Interviewer: The target is a ribosomal protein eL8/eL30/eS12/Gadd45 domain-containing protein from Bacilli.

Target sequence: MHDNRQKVLNLLGLARRANKLVTGQDLVLAAIRKQKVALVFLAHDGGASSQKKFTDKAHFYQIPLVTDFTRDELTNATGMARSVIGVNDQGFAKQMKAYLRKQEDDT

Starting nanobody sequence: QVQLVESGGGMVQPGGSLRLSCAASGFTFGSFSMSWVRRAPGKGPEWVSTIYPYSDHTDYADSVKGRFTISRDNAKNTLYLQMNSLKPEDTALYYCAKRSLLIPGYYKYWGQGTQVTVSS

A model of the two together, with the target as the first chain:
Amino acid sequence: MHDNRQKVLNLLGLARRANKLVTGQDLVLAAIRKQKVALVFLAHDGGASSQKKFTDKAHFYQIPLVTDFTRDELTNATGMARSVIGVNDQGFAKQMKAYLRKQEDDT
Amino acid sequence: QVQLVESGGGMVQPGGSLRLSCAASGFTFGSFSMSWVRRAPGKGPEWVSTIYPYSDHTDYADSVKGRFTISRDNAKNTLYLQMNSLKPEDTALYYCAKRSLLIPGYYKYWGQGTQVTVSS
């Protein structure tokens, strides 16, 4: 894959297989509050109350929050039907952020 | 280099309508979230609406929900905001903005803005 967006999704799949993801609303929220995640993915087509909750908490605790992916994209990448995913490994998170930054800076 | 140019602002009576446009260049327009942000006189920036890439999903501030519609034409690299049922409190300088994927609440690129004035 040559698309930086797809490279991020591929890394999510690898991180899943390496057990470097946090999933479940309560577990991800706790990890945000404890600074135990480096990056959070929140599907933009999830429920409105979930969107507000995670957006407010990620902003407050200064955790990067990525909302440009759909639930289907996150599900296909990880094999898990989830609207919110935390990355708790600094190595994976650093590489994902690098690809996202390249996408953001005019690709 | 990224350029965003807003247009379509003007003076309108309460209850009226306006359609704002934003011409974008210097990046792959269809790959990014795009937002409208407004700044009323003497106030800080207020998020109005976002359109997401690939899914056509849209989001709105509560104050404009049901009255404003964000859309885009990726073939023309143009973002739109249809504003209906305008109120005096909608008076502001409206900006087209490209949001950061990684820094919450940060807009990396802005246009010059287009003025919308709603007065009786």
């Amino acid at each position: 894959m040559h698309d930086n967006r797809q490279k991020v999704l591929n890394l999510l799949g690898l991180a899943r297989r390496a057990n470097k993801l946090v999933t479940g609303q309560d577990l991800v929220l706790a990890a945000i509050r404890k600074q135990k995640v480096a990056l959070v993915f929140l599907a933009h087509d999830g429920g409105a109350s979930s969107q507000k909750k995670f957006t407010d908490k990620a902003h407050f605790y200064q955790i990067p929050l990525v909302t440009d992916f759909t639930r289907d994209e996150l599900t296909n990448a990880t094999g898990m039907a989830r609207s919110v995913i935390g990355v708790n490994d600094q190595g994976f998170a650093k590489q994902m952020k690098a690809y996202l930054r390249k996408q953001e800076d005019d690709t | 280099q990224v350029q965003l140019v807003e247009s379509g602002g003007g003076m309108v009576q309460p209850g009226g309508s306006l359609r704002l446009s934003c011409a974008a260049s210097g990046f792959t327009f269809g790959s990014f979230s795009m937002s409208w942000v407004r700044r009323a006189p003497g106030k800080g920036p207020e998020w109005v609406s976002t359109i997401y890439p690939y899914s056509d999903h849209t989001d709105y501030a509560d104050s404009v929900k049901g009255r404003f519609t964000i859309s885009r034409d990726n073939a023309k690299n143009t973002l739109y905001l249809q504003m209906n049922s305008l109120k005096p409190e909608d008076t502001a300088l409206y900006y087209c903005a490209k949001r950061s994927l990684l820094i919450p609440g940060y807009y990396k690129y802005w246009g010059q803005g287009t003025q919308v004035t709603v007065s009786s």

Designer: Every structure and binding outcome here comes from computation, not from measurement.

Interviewer: Numbering sequentially along each chain, the first trial gives the binder tyrosine in place of Thr28, tyrosine in place of Ser55 and valine in place of Leu102. What happens?

Designer: The set is predicted to weaken binding, so the start remains the parent sequence. All three CDR loops change, and neither design docks convincingly, so no single substitution can be blamed.

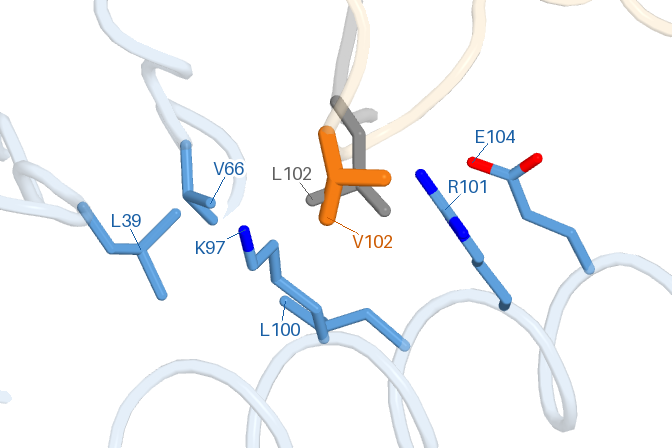
Valine (orange) in place of Leu102 (gray), with target residues in blue, including Val66, Lys97, Leu100 and Arg101. In every panel, a dashed line is a polar contact in that particular model; a bond that most other predictions lack is treated as absent in the text.

Interviewer: What about phenylalanine in place of Gly105, in CDR3?

Designer: It scores about level with the parent sequence and is not kept. A flexible position gains an aromatic ring, but the binder's placement stays uncertain.

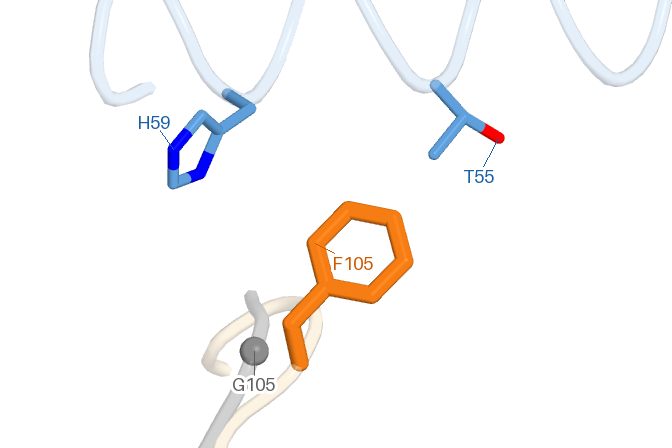
Phenylalanine in place of Gly105, with target Thr55 and His59.

Interviewer: And aspartate in place of Gly26, lysine in place of Arg99 and phenylalanine in place of Leu101?

Designer: Together they are predicted to be damaging and are dropped. CDR1 gains a negative charge and CDR3 a ring, with no dependable contacts to explain the loss.

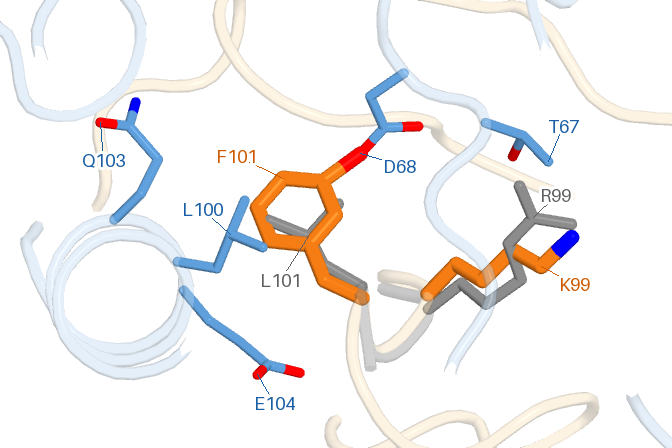
Phenylalanine in place of Leu101 and lysine in place of Arg99, with target Thr67, Asp68, Leu100, Gln103 and Glu104.

Interviewer: How about tyrosine in place of Gly26, valine in place of Tyr52 and valine in place of Pro104?

Designer: This scores below the parent sequence, which stands. Replacing glycine and proline can alter loop shape, but the docking is too uncertain to show a cause.

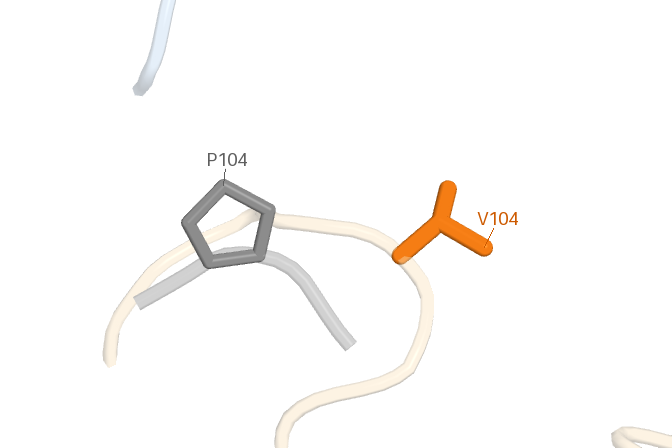
Valine in place of Pro104, with the old binder laid onto the new pose.

Interviewer: What does isoleucine in place of Arg99 do alone?

Designer: It is predicted to weaken binding, so arginine stays. CDR3 loses a charged hydrogen-bond donor, though neither model reliably identifies a partner for it.

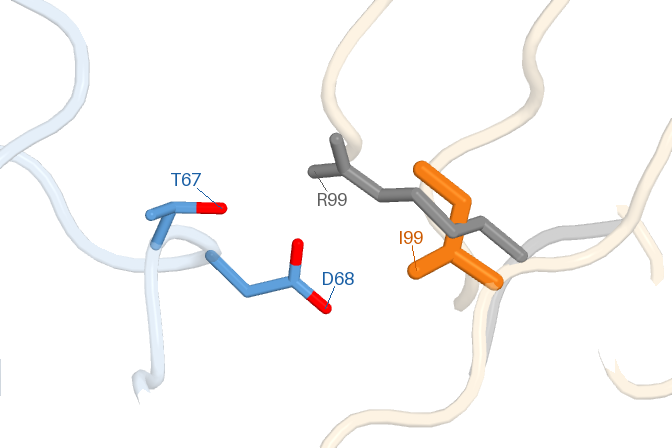
Isoleucine in place of Arg99, with target Thr67 and Asp68.

Interviewer: And lysine in place of Phe27, asparagine in place of Tyr52 and arginine in place of Tyr109?

Designer: The combination is predicted to be damaging and is set aside. Each loop trades an aromatic residue for a polar one, but there is still no settled interface to interpret.

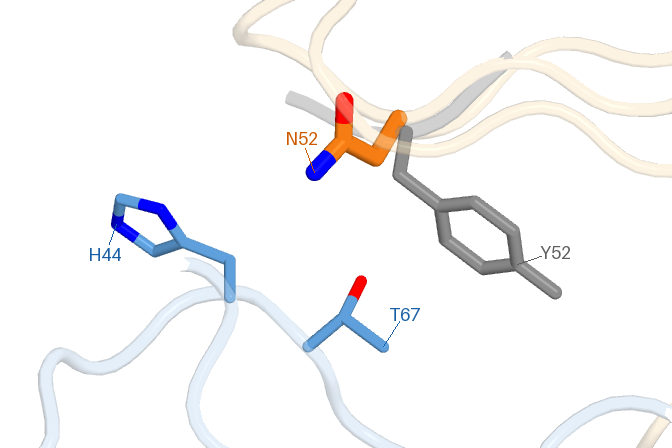
Asparagine in place of Tyr52, with target His44 and Thr67 and the old binder laid onto the new pose.

Interviewer: What about tyrosine in place of Leu102?

Designer: It scores below the parent sequence, so leucine remains. This CDR3 position may suit leucine's shape better than a large ring, an inference with no firm contacts behind it.

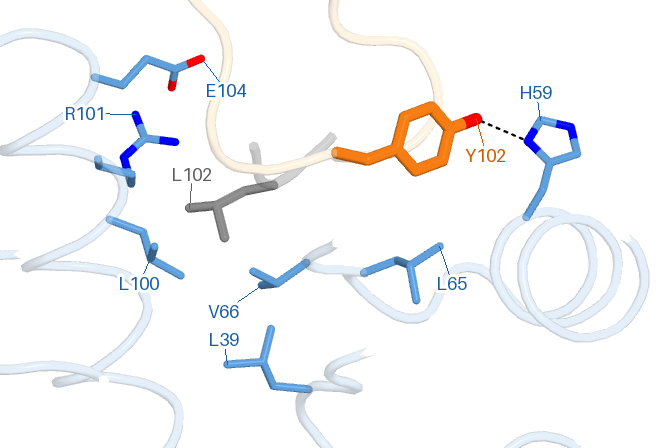
Tyrosine in place of Leu102, with target residues including Leu65, Val66, Leu100 and Arg101.

Interviewer: And isoleucine in place of Tyr54, in CDR2?

Designer: That is predicted to be tolerated, without a gain, and is not adopted. With or without the ring, the binder finds no clear position on the target.

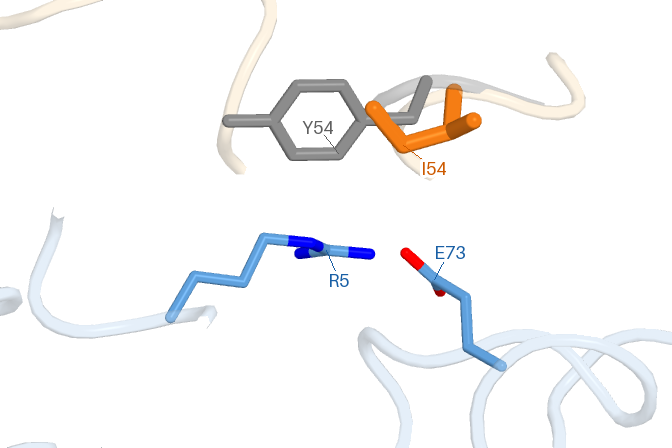
Isoleucine in place of Tyr54, with target Arg5 and Glu73.

Interviewer: How about asparagine in place of Ser31, isoleucine in place of Leu101 and phenylalanine in place of Gly105?

Designer: These are predicted to strengthen binding, and all three enter the parent sequence. The binder now has a defined placement. Its Ile101 rests against target Leu100, Gln103 and Glu104 and forms a backbone hydrogen bond to that glutamate. Its Phe105 lies on target Thr55, while Asn31, in CDR1, only grazes target Gln103.

Hydrophobic side chains meeting two target helices plausibly anchor CDR3. However, phenylalanine alone makes no difference in the starting design, so the credit belongs to the combination.

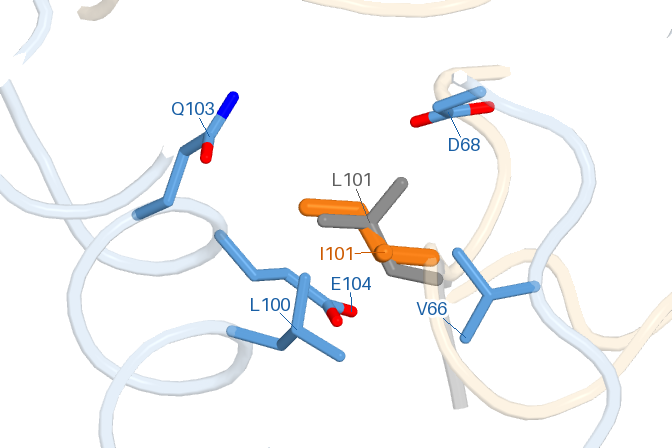
Isoleucine in place of Leu101, with target Val66, Asp68, Leu100, Gln103 and Glu104.

Interviewer: What does leucine in place of Tyr52 do?

Designer: It is predicted to weaken binding greatly and is rejected. In the parent sequence, this CDR2 tyrosine sits against target His44; with leucine, the whole docking becomes uncertain. The histidine probably favors a broad aromatic partner, which hydrophobicity alone cannot replace.

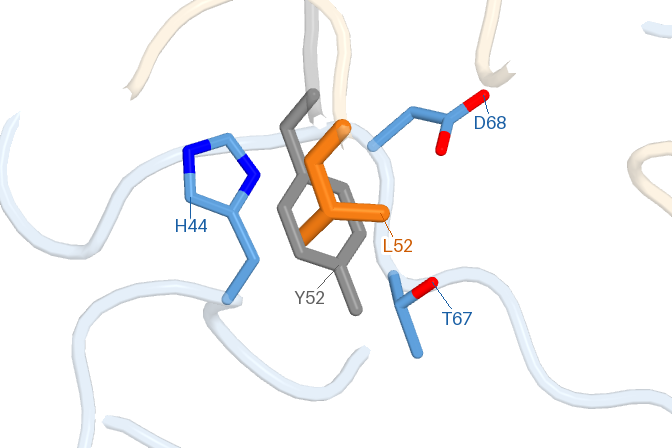
Leucine in place of Tyr52, with target His44, Thr67 and Asp68.

Interviewer: And methionine in place of Phe27, isoleucine in place of Ser55 and threonine in place of Ile101?

Designer: This scores far below the parent sequence and is discarded, with no reliable placement left. Beforehand, binder Phe27 only brushes the target's tail, Ser55 hydrogen-bonds to target His44, and Ile101 leans on the helix around target Leu100. Isoleucine cannot make serine's side-chain bond, and threonine offers less hydrophobic surface than isoleucine. Either could matter, but the trial does not separate the substitutions.

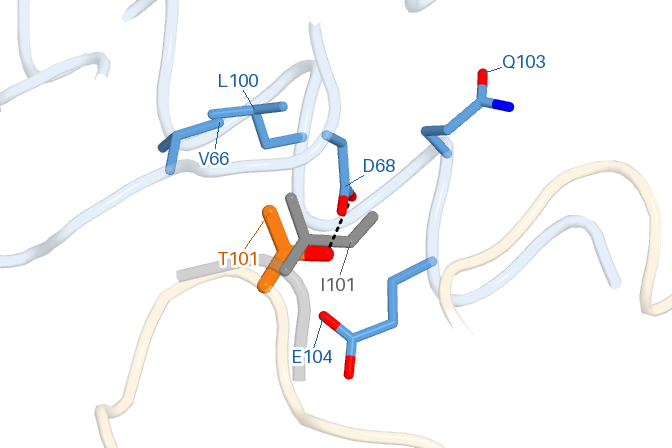
Threonine in place of Ile101, with target Val66, Asp68, Leu100, Gln103 and Glu104.

Interviewer: What about arginine in place of Gly30, serine in place of Asn31 and glycine in place of Ser33, all in CDR1?

Designer: The set is predicted to be advantageous and becomes the parent sequence. Arg30 reaches target His2 with a hydrogen bond, where glycine has no consistent partner. Ser31 skims target Gln103, much as asparagine does, and Gly33 gives up serine's hydrogen bond to target Asp68.

Elsewhere, binder Lys98 loses its hydrogen bond to the backbone of target Glu104, and binder Lys108 loses its salt bridge with target Asp105. Given those losses, the contacts do not readily explain the gain.

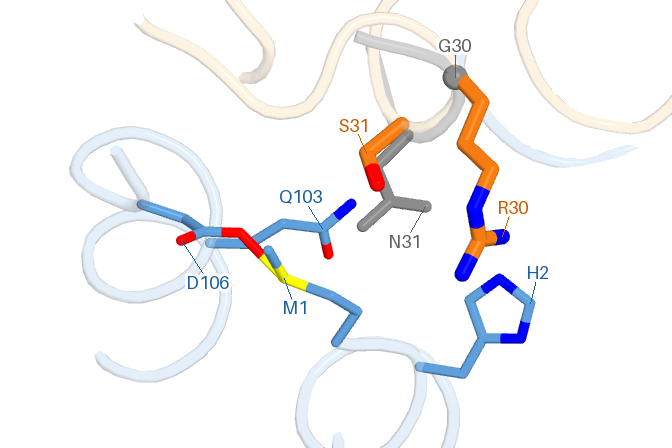
Serine in place of Asn31 and arginine in place of Gly30, with target Met1, His2, Gln103 and Asp106.

Interviewer: And tyrosine in place of Ile103, in CDR3?

Designer: It is predicted to strengthen binding greatly and is carried forward. Isoleucine makes only glancing contact with target Leu65, whereas tyrosine settles against target Pro64. Aromatic faces often pair well with proline rings.

Its neighbors gain packing too: binder Leu102 with target Pro64, binder Phe105 with target Ala58, and binder Tyr106 with target His59. This suggests that the whole loop seats better. The bond from binder Arg30 to target His2 disappears, so it seems dispensable.

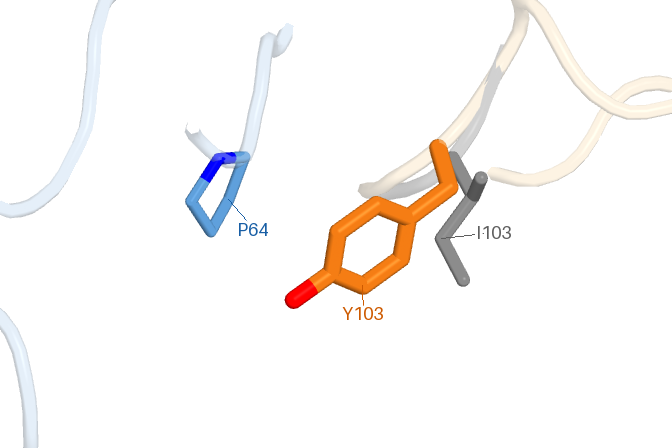
Tyrosine in place of Ile103, with target Pro64.

Interviewer: What happens with glycine in place of Phe105?

Designer: It is predicted to be damaging, so phenylalanine stays. The ring covers target Thr55, Ala58 and His59 along one helix face, while glycine scarcely reaches Thr55 and His59. Binder Tyr106 also loses its hydrogen bond to target Gln62. New packing of binder Phe27 against target Thr107 and a hydrogen bond from binder Tyr52 to target Gln51 do not compensate.

The ring helps here yet is neutral in the starting design, perhaps because it needs the rest of the loop to be seated.

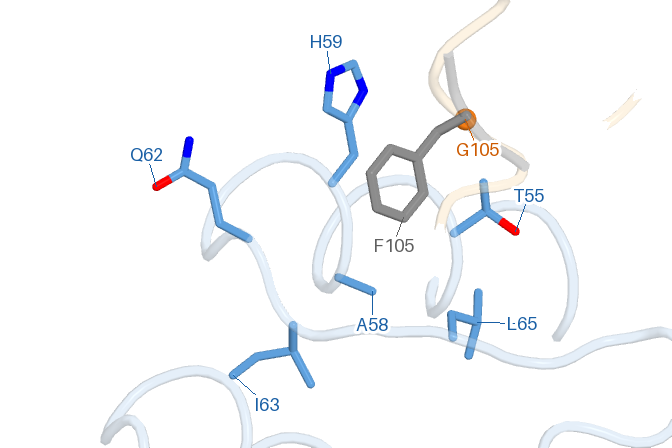
Glycine in place of Phe105, with target residues including Thr55, Ala58, His59 and Gln62.

Interviewer: How about tryptophan in place of His57, arginine in place of Ser100 and tyrosine in place of Phe105?

Designer: They are predicted to be tolerated, with no net gain, so the parent sequence stands. In CDR2, Trp57 keeps histidine's packing against target His44 and Asp45 and its hydrogen bond to the His44 backbone. Arg100 trades serine's hydrogen bond to target Glu104 for a faint contact. Tyr105 keeps the helix contacts, adds target Leu65 and hydrogen-bonds to the backbone of target Ile63.

The backbone pairing with target Leu65 also shifts from binder Leu102 to Tyr103. Gains and losses may cancel, or each may be small.

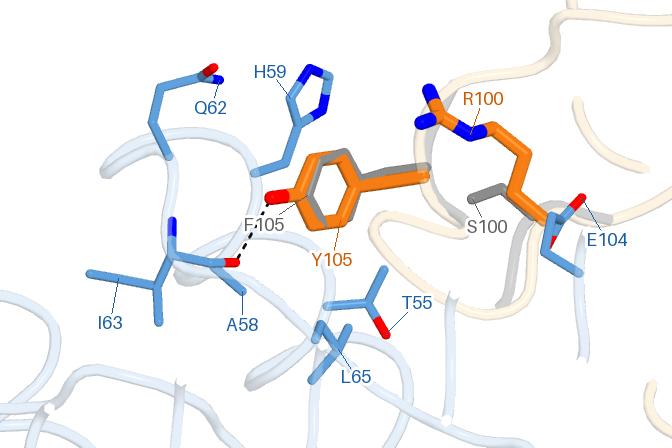
Tyrosine in place of Phe105 and arginine in place of Ser100, with target residues including Thr55, His59, Ile63, Leu65 and Glu104.

Interviewer: And tyrosine in place of His57?

Designer: It scores about level with the parent sequence and is not kept. Tyrosine still lies against target His44 and Asp45 but lacks the hydrogen bond to the His44 backbone, suggesting that ring packing may be enough here.

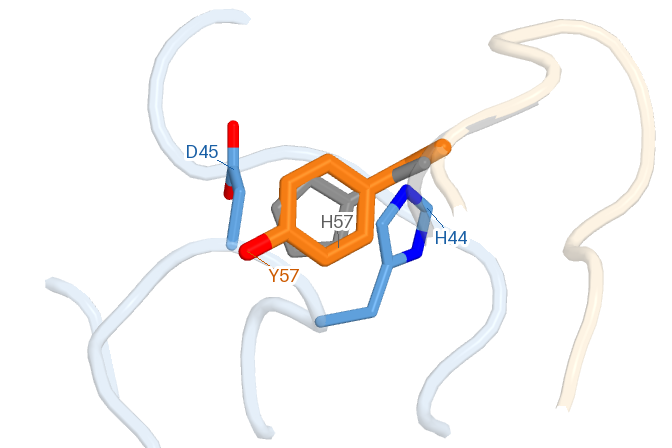
Tyrosine in place of His57, with target His44 and Asp45.

Interviewer: Which design comes out best overall?

Designer: The one that scores far above the start once it gains Tyr103: QVQLVESGGGMVQPGGSLRLSCAASGFTFRSFGMSWVRRAPGKGPEWVSTIYPYSDHTDYADSVKGRFTISRDNAKNTLYLQMNSLKPEDTALYYCAKRSILYPFYYKYWGQGTQVTVSS

It differs from the start by Arg30, Gly33, Ile101, Tyr103 and Phe105, and its interface is confidently predicted.

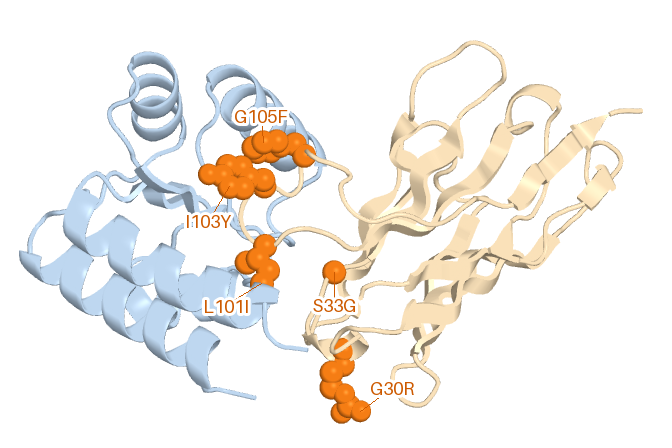
The whole final complex, with the target pale blue, the binder pale orange and the side chains that differ from the start as orange spheres.

Interviewer: What does this target want from a binder?

Designer: The predictions favor a hydrophobic, aromatic CDR3. Single substitutions support a ring at binder position 103, against target Pro64, and another at 105, against target Thr55, Ala58 and His59. Aliphatic Ile101 and Leu102 meet the helix around target Leu100, and Leu102 pairs backbone to backbone with target Leu65. Polar groups flank this patch, with binder Arg99, Ser100 and Tyr106 hydrogen-bonding to target Thr67, Glu104 and Gln62, respectively.

In CDR2, the predictions favor surrounding target His44 with aromatic Tyr52, a small hydrogen-bonding residue such as Ser55, and a ring at position 57, where there is some latitude.

They argue against leucine at binder position 52 and glycine at 105 and, from designs with uncertain docking, against isoleucine at 99 and tyrosine at 102. Overall, they favor well-fitted rings more clearly than extra hydrogen bonds.